The binder covers a mostly helical face of a glutaredoxin from a Gammaproteobacteria bacterium, where leucines and aromatic rings sit among acidic and polar side chains. The structures and binding outcomes here are all computer predictions, not measurements.

Target: MQTKFKVVVYGTKWCIYCIAARRLLKNKKIKYENIIVSNANKRKELELLSGGKTVPQIFINSKPIGGFDQLLSLEENGFLESMLEKS

Starting antibody Fv: VH: EVQLVESGGGLVQPGGSLRLSCAASGFPFKIRSMHWVRQAPGKGLEWVAYINPRYGFTSYADSVKGRFTISADTSKNTAYLQMNSLRAEDTAVYYCARFNFSEEKKEPGSYWGQGTLVTVSS VL: DIQMTQSPSSLSASVGDRVTITCRASQSIGNYLAWYQQKPGKAPKLLIYSASKLASGVPSRFSGSRSGTDFTLTISSLQPEDFATYYCQQYFSTRLTFGQGTKVEIK

Backbone model:
Amino acid sequence: MQTKFKVVVYGTKWCIYCIAARRLLKNKKIKYENIIVSNANKRKELELLSGGKTVPQIFINSKPIGGFDQLLSLEENGFLESMLEKS
Amino acid sequence: EVQLVESGGGLVQPGGSLRLSCAASGFPFKIRSMHWVRQAPGKGLEWVAYINPRYGFTSYADSVKGRFTISADTSKNTAYLQMNSLRAEDTAVYYCARFNFSEEKKEPGSYWGQGTLVTVSS
Amino acid sequence: DIQMTQSPSSLSASVGDRVTITCRASQSIGNYLAWYQQKPGKAPKLLIYSASKLASGVPSRFSGSRSGTDFTLTISSLQPEDFATYYCQQYFSTRLTFGQGTKVEIK
Repeated sequence: MQTKFKVVVYGTKWCIYCIAARRLLKNKKIKYENIIVSNANKRKELELLSGGKTVPQIFINSKPIGGFDQLLSLEENGFLESMLEKS
Repeated sequence: EVQLVESGGGLVQPGGSLRLSCAASGFPFKIRSMHWVRQAPGKGLEWVAYINPRYGFTSYADSVKGRFTISADTSKNTAYLQMNSLRAEDTAVYYCARFNFSEEKKEPGSYWGQGTLVTVSS
Repeated sequence: DIQMTQSPSSLSASVGDRVTITCRASQSIGNYLAWYQQKPGKAPKLLIYSASKLASGVPSRFSGSRSGTDFTLTISSLQPEDFATYYCQQYFSTRLTFGQGTKVEIK
């Protein structure tokens, strides 16, 4: 995965948890790349990269952290900022 | 001082309904998430449900999905668990709980109520 | 969901013994693991958070460690008040999961 952003969100435009993930990142003023998974080949590729079958899938420093459940846990427990400082 | 108080437990027949409440006090009024965790007699802890009102996010254990609904009234600093289609295996002490494991913020901790007993028996 | 496999399910020990309890996560969860002590009729009490950090007011004989997806709670010298049931809990996800518990009994 090549990106100029520390955070990458793969998902769809109207998925409720994809919207929630983007809202969380915007509220925290964290820049991120938003990638729309538009076809079956891209979904299969995402599954291989992330180990997950659902959207959203979130990457921090090119490492998969999981979906919105995992992102929200990181934010609530105050670990999100420190994770972004690693790299 | 931080306090969580569950209420609403009792005896109910299979197929019945019950609504649990969890009132929070002593928190800064930014209570944004809450869990329900249950423990059947002589058994281990089982996570039941989660709500974060800020993001409109809820999630449920597979064992209760479709039957239980978690909600919150942030103006009352209170979370609720509506339990429908109750089964004998739902018999448990139900705890509401909040977790703060942040090292950067105020004291890390887990906050649990005293629990409320739900008994589902014919 | 993330499964937490806790062992042993029970153990018998004497005051002064070193006790070790383990949990294994079904996937990487980083250090997002807590250990709890629970006595009958009481809510769980936090002992360890972030895999190895001691909660406020918890005696230093309790310690936690991590190796990959394996997590260990150690009681260096068991005291009479330590006879209880212990649980690990992952919080990598808001969908929390607990180990099955370990009952520590007097022998």

Binder residues are marked HC (heavy chain) or LC (light chain) and numbered sequentially along each chain; unmarked residues belong to the target. The baseline is the best design so far.

## Variant 1: HC 57, LC 50, 92, 93

HC phenylalanine 57 goes to arginine, LC serine 50 to leucine, LC phenylalanine 92 to alanine and LC serine 93 to glutamine. In that order, the originals contact Tyr17, Phe68, Asp69 and Leu72; graze Phe79; pack against Ile65 and Gln70; and hydrogen-bond to Gln70. Predicted affinity falls sharply, with no reliable pose. Losing two packed rings could explain it, though no mutation is isolated.

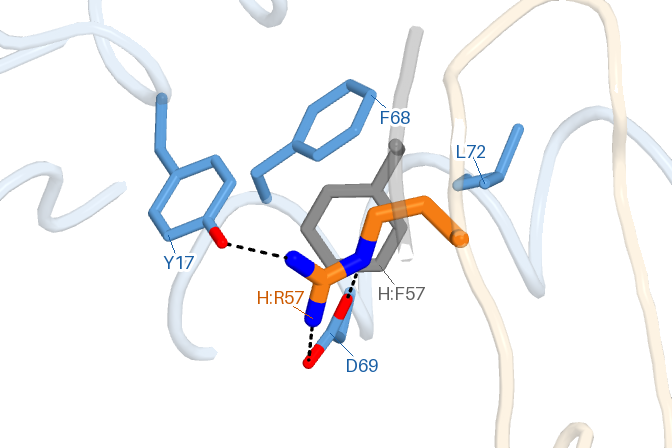
HC phenylalanine 57 to arginine beside Tyr17, Phe68, Asp69 and Leu72, with the old side chain gray, the new orange and target residues blue. Throughout, dashed lines are the polar contacts of just the one model drawn; the text follows the consensus of the predictions, so the two can differ.

## Variant 2: LC 30

LC glycine 30, which has no stable target contact, goes to isoleucine. This is expected to leave affinity intact. Isoleucine finds no lasting partner either, and the baseline stays.

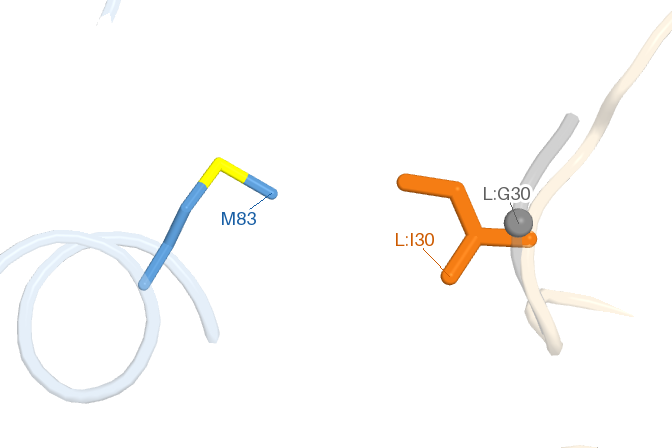
LC glycine 30 to isoleucine, near Met83.

## Variant 3: HC 32

HC arginine 32 to tyrosine replaces another residue without lasting contacts. Modelled binding is looser than the baseline's. The tyrosine stays unengaged while HC Phe101 loses its hold on Asn77, suggesting an indirect effect on that loop.

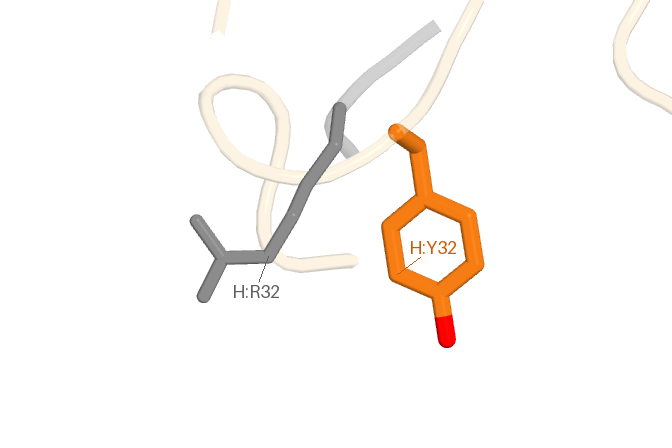
HC arginine 32 to tyrosine, with no target residue nearby.

## Variant 4: HC 102

HC serine 102, brushing Asn77 and Gly78, goes to asparagine. In silico, predicted affinity is on par with the baseline. The asparagine makes no stable contact, and HC Phe101 moves its backbone hydrogen bond from Asn77 to Glu76, apparently an even trade.

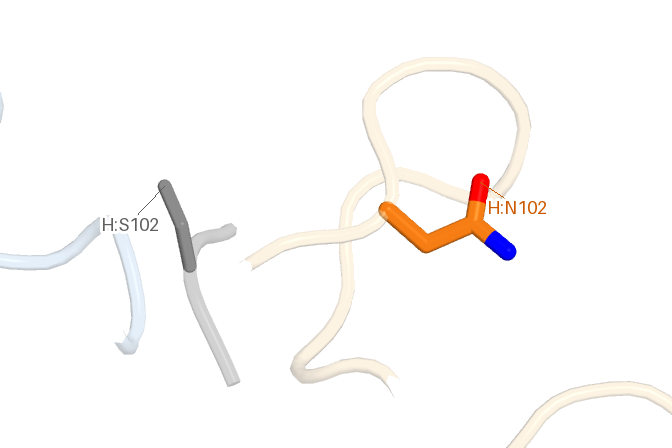
HC serine 102 to asparagine, with the old binder overlaid on the new pose and no target residue nearby.

## Variant 5: HC 50

HC tyrosine 50 to glycine removes a side chain that rests against Leu72 and Glu76 and hydrogen-bonds to the latter. This is expected to lower affinity greatly. No dependable pose emerges, likely because glycine supplies neither packing nor a bonding hydroxyl.

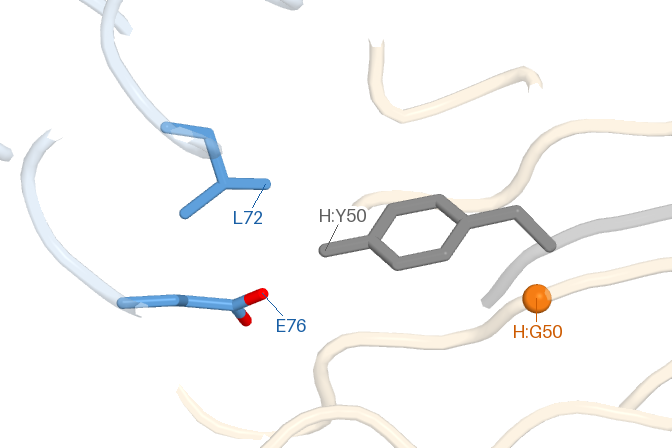
HC tyrosine 50 to glycine, beside Leu72 and Glu76.

## Variant 6: HC 52, 107, LC 30, 94

HC asparagine 52 goes to serine, HC glutamate 107 to lysine, LC glycine 30 to isoleucine and LC threonine 94 to valine. HC Asn52 touches Leu72 and hydrogen-bonds to Glu76. LC Thr94 bonds to Asp69 through backbone and side chain and packs against Leu72 and Ser73. The other two lack stable contacts.

The variant is predicted to bind more tightly, and all four mutations enter the baseline. HC Ser52 keeps the Glu76 bond. LC Val94 retains the backbone bond and packing, and leans on Asp69. HC Arg54 and HC Tyr55 also engage Glu75. Credit cannot be assigned, though LC Ile30 alone made no evident difference.

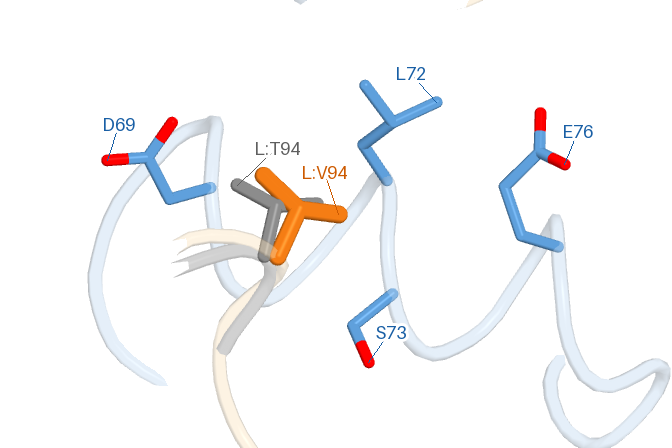
LC threonine 94 to valine, among Asp69, Leu72, Ser73 and Glu76.

## Variant 7: LC 31

LC asparagine 31, with no consistent target contact, goes to aspartate. Computed affinity matches the baseline. The aspartate also stays unengaged, which may be why its charge is tolerated.

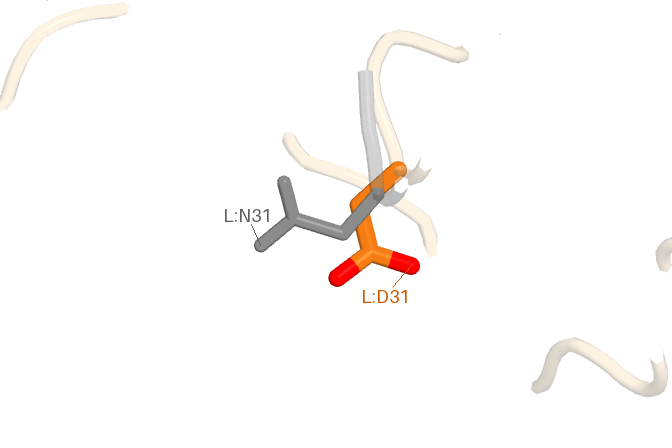
LC asparagine 31 to aspartate, with no target residue nearby.

## Variant 8: HC 50, 55, 57, LC 32

HC tyrosine 50 goes to serine, HC tyrosine 55 to aspartate, HC phenylalanine 57 to proline and LC tyrosine 32 to tryptophan. The three HC rings share Leu72 and between them reach Tyr17, Leu24, Phe68 and Glu75; LC Tyr32 lies against Leu74 and Phe79. The set is expected to lower affinity. In a different pose, the tryptophan finds Ile60 and Met83, but all three HC replacements lose contact, plausibly the greater cost.

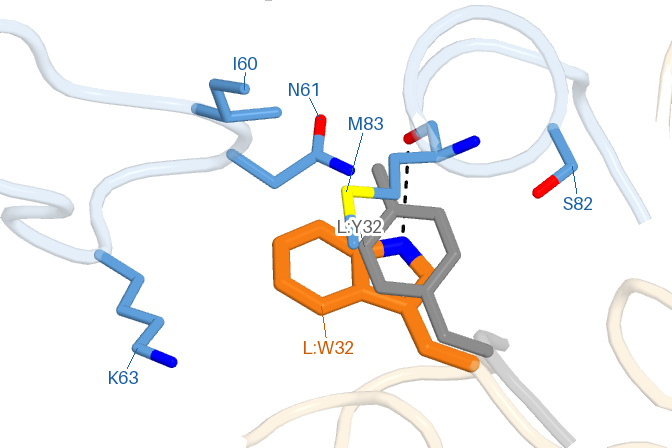
LC tyrosine 32 to tryptophan near Ile60 and Met83, with the old binder overlaid on the new pose.

## Variant 9: LC 32

LC tyrosine 32, packed against Leu74 and Phe79, goes to aspartate. Predicted binding is far looser. Aspartate only skims Phe79, and LC Phe92 loses Ile65. A carboxylate prefers water and likely sits poorly beside this oily patch.

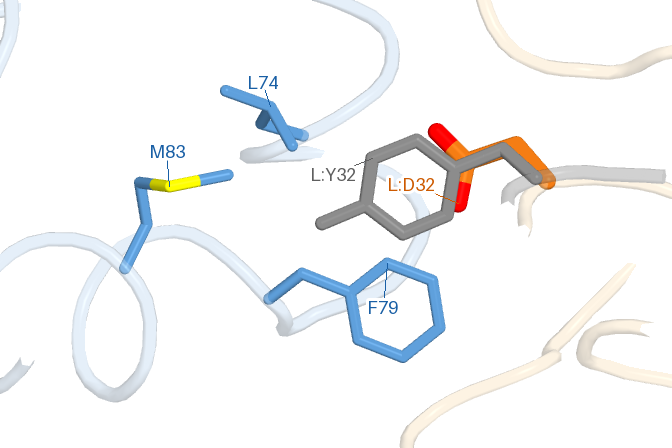
LC tyrosine 32 to aspartate, near Leu74, Phe79 and Met83.

## Variant 10: HC 55, 57, LC 92, 93

HC tyrosine 55 goes to valine, HC phenylalanine 57 to isoleucine, LC phenylalanine 92 to glycine and LC serine 93 to valine. The HC pair covers Tyr17, Leu24, Phe68, Leu72 and Glu75. LC Phe92 meets Ile65 and Gln70, while LC Ser93 grazes Asp69, Gln70 and Ser73. Modelled affinity drops steeply, with no trustworthy pose. Smaller hydrophobic groups may not replace broad rings, but the four effects are inseparable.

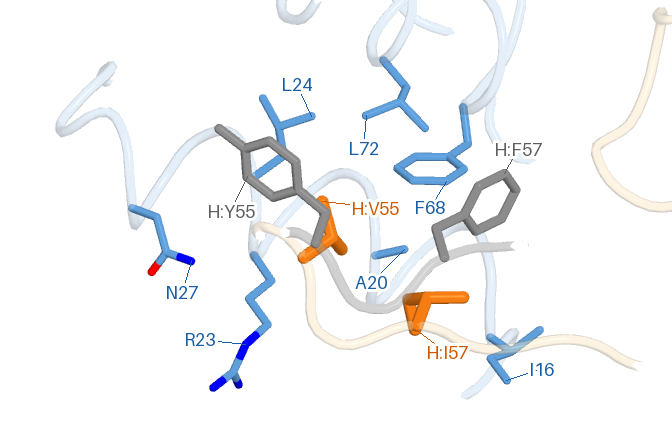
HC tyrosine 55 to valine and phenylalanine 57 to isoleucine, near Arg23, Leu24, Phe68 and Leu72.

## Variant 11: LC 93

LC serine 93, lightly touching Asp69, Gln70 and Ser73, goes to arginine. This is expected to weaken binding. Arginine packs against Gln70 without forming a salt bridge to Asp69. LC Phe92 loses Ile65, and HC hydrogen bonds to Glu75 and Asn77 vanish, so the extra bulk may unsettle the fit.

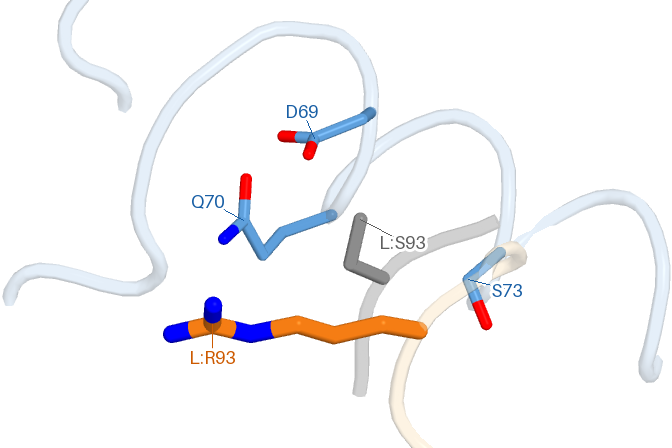
LC serine 93 to arginine, beside Asp69, Gln70 and Ser73.

## Variant 12: HC 57

HC phenylalanine 57, nestled against Tyr17, Phe68 and Leu72, goes to tyrosine. Predicted binding is indistinguishable from the baseline, which stays. The ring keeps its partners and adds a hydrogen bond to Asp69, perhaps only repaying the cost of displacing water.

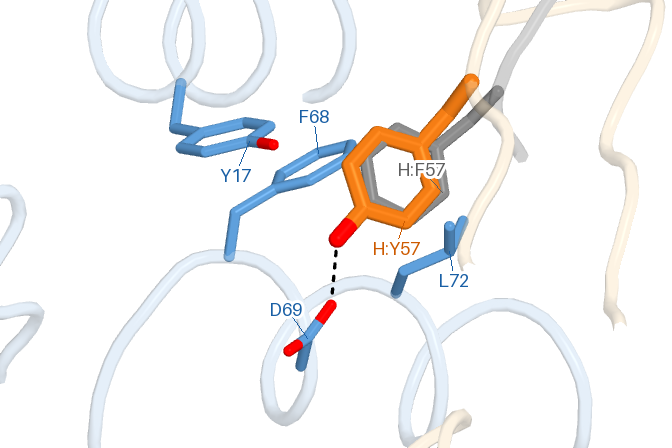
HC phenylalanine 57 to tyrosine, among Tyr17, Phe68, Asp69 and Leu72.

## Variant 13: LC 32

LC tyrosine 32, packed against Leu74 and Phe79, goes to alanine. In silico, predicted affinity improves greatly, and this becomes the baseline. Alanine still touches Phe79, while HC Arg54 and HC Tyr55 leave Glu75 for Arg23, and HC Tyr55 regains Phe68. A small nonpolar group may let the binder settle better than the ring does, without aspartate's charge penalty.

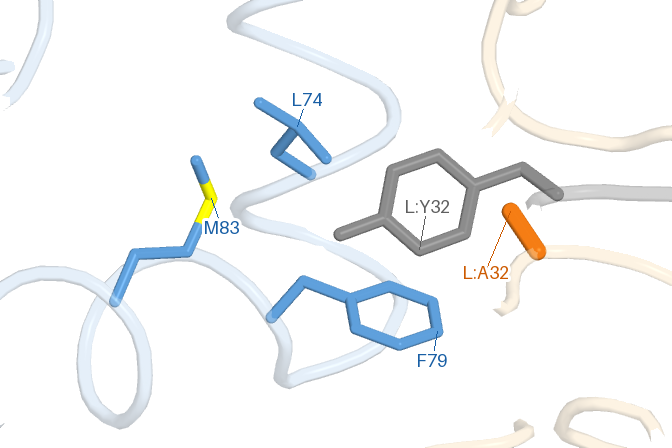
LC tyrosine 32 to alanine, near Leu74, Phe79 and Met83.

## Variant 14: HC 34, 101, 104, LC 31

HC methionine 34 goes to isoleucine, HC phenylalanine 101 to leucine, HC glutamate 104 to asparagine and LC asparagine 31 to serine. Respectively, the originals have no stable contact, hold Asn77, sit near like-charged Glu81, and rest on Phe79. Affinity is expected to hold level, so the baseline stays. HC Asn104 hydrogen-bonds to Glu81 and the Gly78 backbone, but packing on Asn77 and Phe79 thins; the effects may cancel.

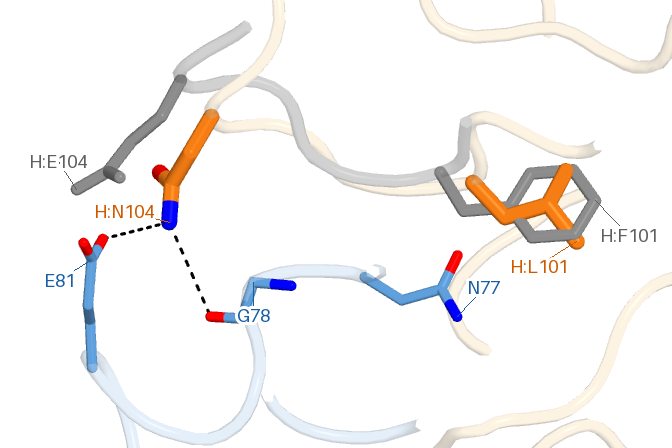
HC glutamate 104 to asparagine and phenylalanine 101 to leucine, near Asn77, Gly78 and Glu81.

## Variant 15: HC 50, 57, 102, 105

HC tyrosine 50 goes to arginine, HC phenylalanine 57 to tyrosine, HC serine 102 to threonine and HC lysine 105 to threonine. In order, the originals engage Leu72 and Glu76; contact Tyr17, Phe68 and Asp69; touch Asn77; and graze Glu76. Modelled binding is looser than the baseline's. The pose changes, with HC Arg50 forming a salt bridge to Asp69 and a hydrogen bond to Ser73. Losing HC Tyr50 is a plausible but unisolated cause.

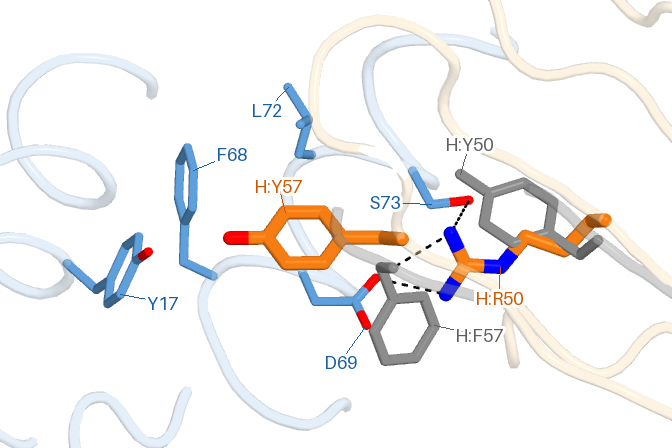
HC phenylalanine 57 to tyrosine and tyrosine 50 to arginine near Asp69, Leu72 and Ser73, with the old binder overlaid on the new pose.

## Variant 16: HC 58, 105, LC 31, 94

HC threonine 58 goes to methionine, HC lysine 105 to tyrosine, LC asparagine 31 to methionine and LC valine 94 to arginine. The HC pair skims Tyr17 and Glu76, and LC Asn31 touches Phe79. LC Val94 fits against Asp69, Leu72 and Ser73, with a backbone bond to Asp69. Computed affinity declines sharply. The pose shifts, and LC Arg94 keeps only Ser73. It may be too long for this spot, though the other mutations could contribute.

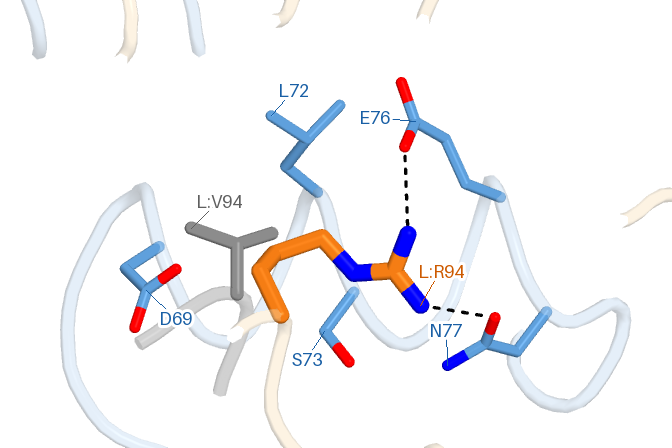
LC valine 94 to arginine, near Asp69, Leu72, Ser73, Glu76 and Asn77.

## Variant 17: LC 92

LC phenylalanine 92, packed against Ile65, Gln70 and Leu74, goes to histidine. This is expected to cut affinity severely. Histidine makes only glancing contacts, suggesting that a smaller, polar ring cannot fill this largely hydrophobic niche.

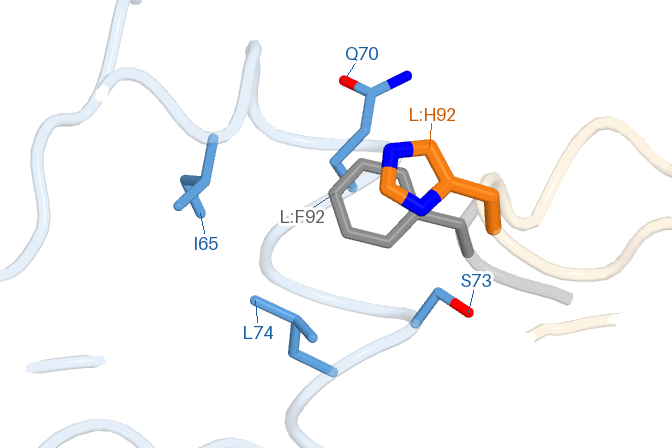
LC phenylalanine 92 to histidine, beside Ile65, Gln70, Ser73 and Leu74.

## What the target wants

The best design is variant 13, predicted to bind far better than the start, with a confidently modelled interface. It carries HC Ser52, HC Lys107, LC Ile30, LC Ala32 and LC Val94.

Final design: VH: EVQLVESGGGLVQPGGSLRLSCAASGFPFKIRSMHWVRQAPGKGLEWVAYISPRYGFTSYADSVKGRFTISADTSKNTAYLQMNSLRAEDTAVYYCARFNFSEEKKKPGSYWGQGTLVTVSS VL: DIQMTQSPSSLSASVGDRVTITCRASQSIINALAWYQQKPGKAPKLLIYSASKLASGVPSRFSGSRSGTDFTLTISSLQPEDFATYYCQQYFSVRLTFGQGTKVEIK

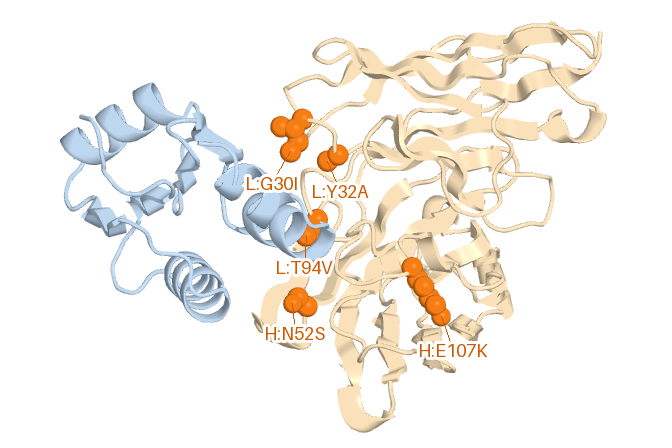
The final complex, with the target pale blue, the binder pale orange and side chains that differ from the start as orange spheres.

The predictions favor aromatic cover for the surface around Phe68 and Leu72: HC Tyr50, which also hydrogen-bonds to Glu76, HC Tyr55, and phenylalanine or tyrosine at HC 57. They favor LC Phe92 against Ile65 and Leu74, a small nonpolar LC 32 beside Phe79, and compact side chains at LC 93 and 94. Backbone hydrogen bonds to Arg23, Asp69, Ser73 and Asn77 complete the modelled interface.

They disfavor stripping the central rings, aspartate at LC 32, histidine at LC 92 and tyrosine at HC 32. Although the site has several acidic residues, every variant that introduces arginine there is predicted to bind more weakly, so fit appears to come before charge pairing.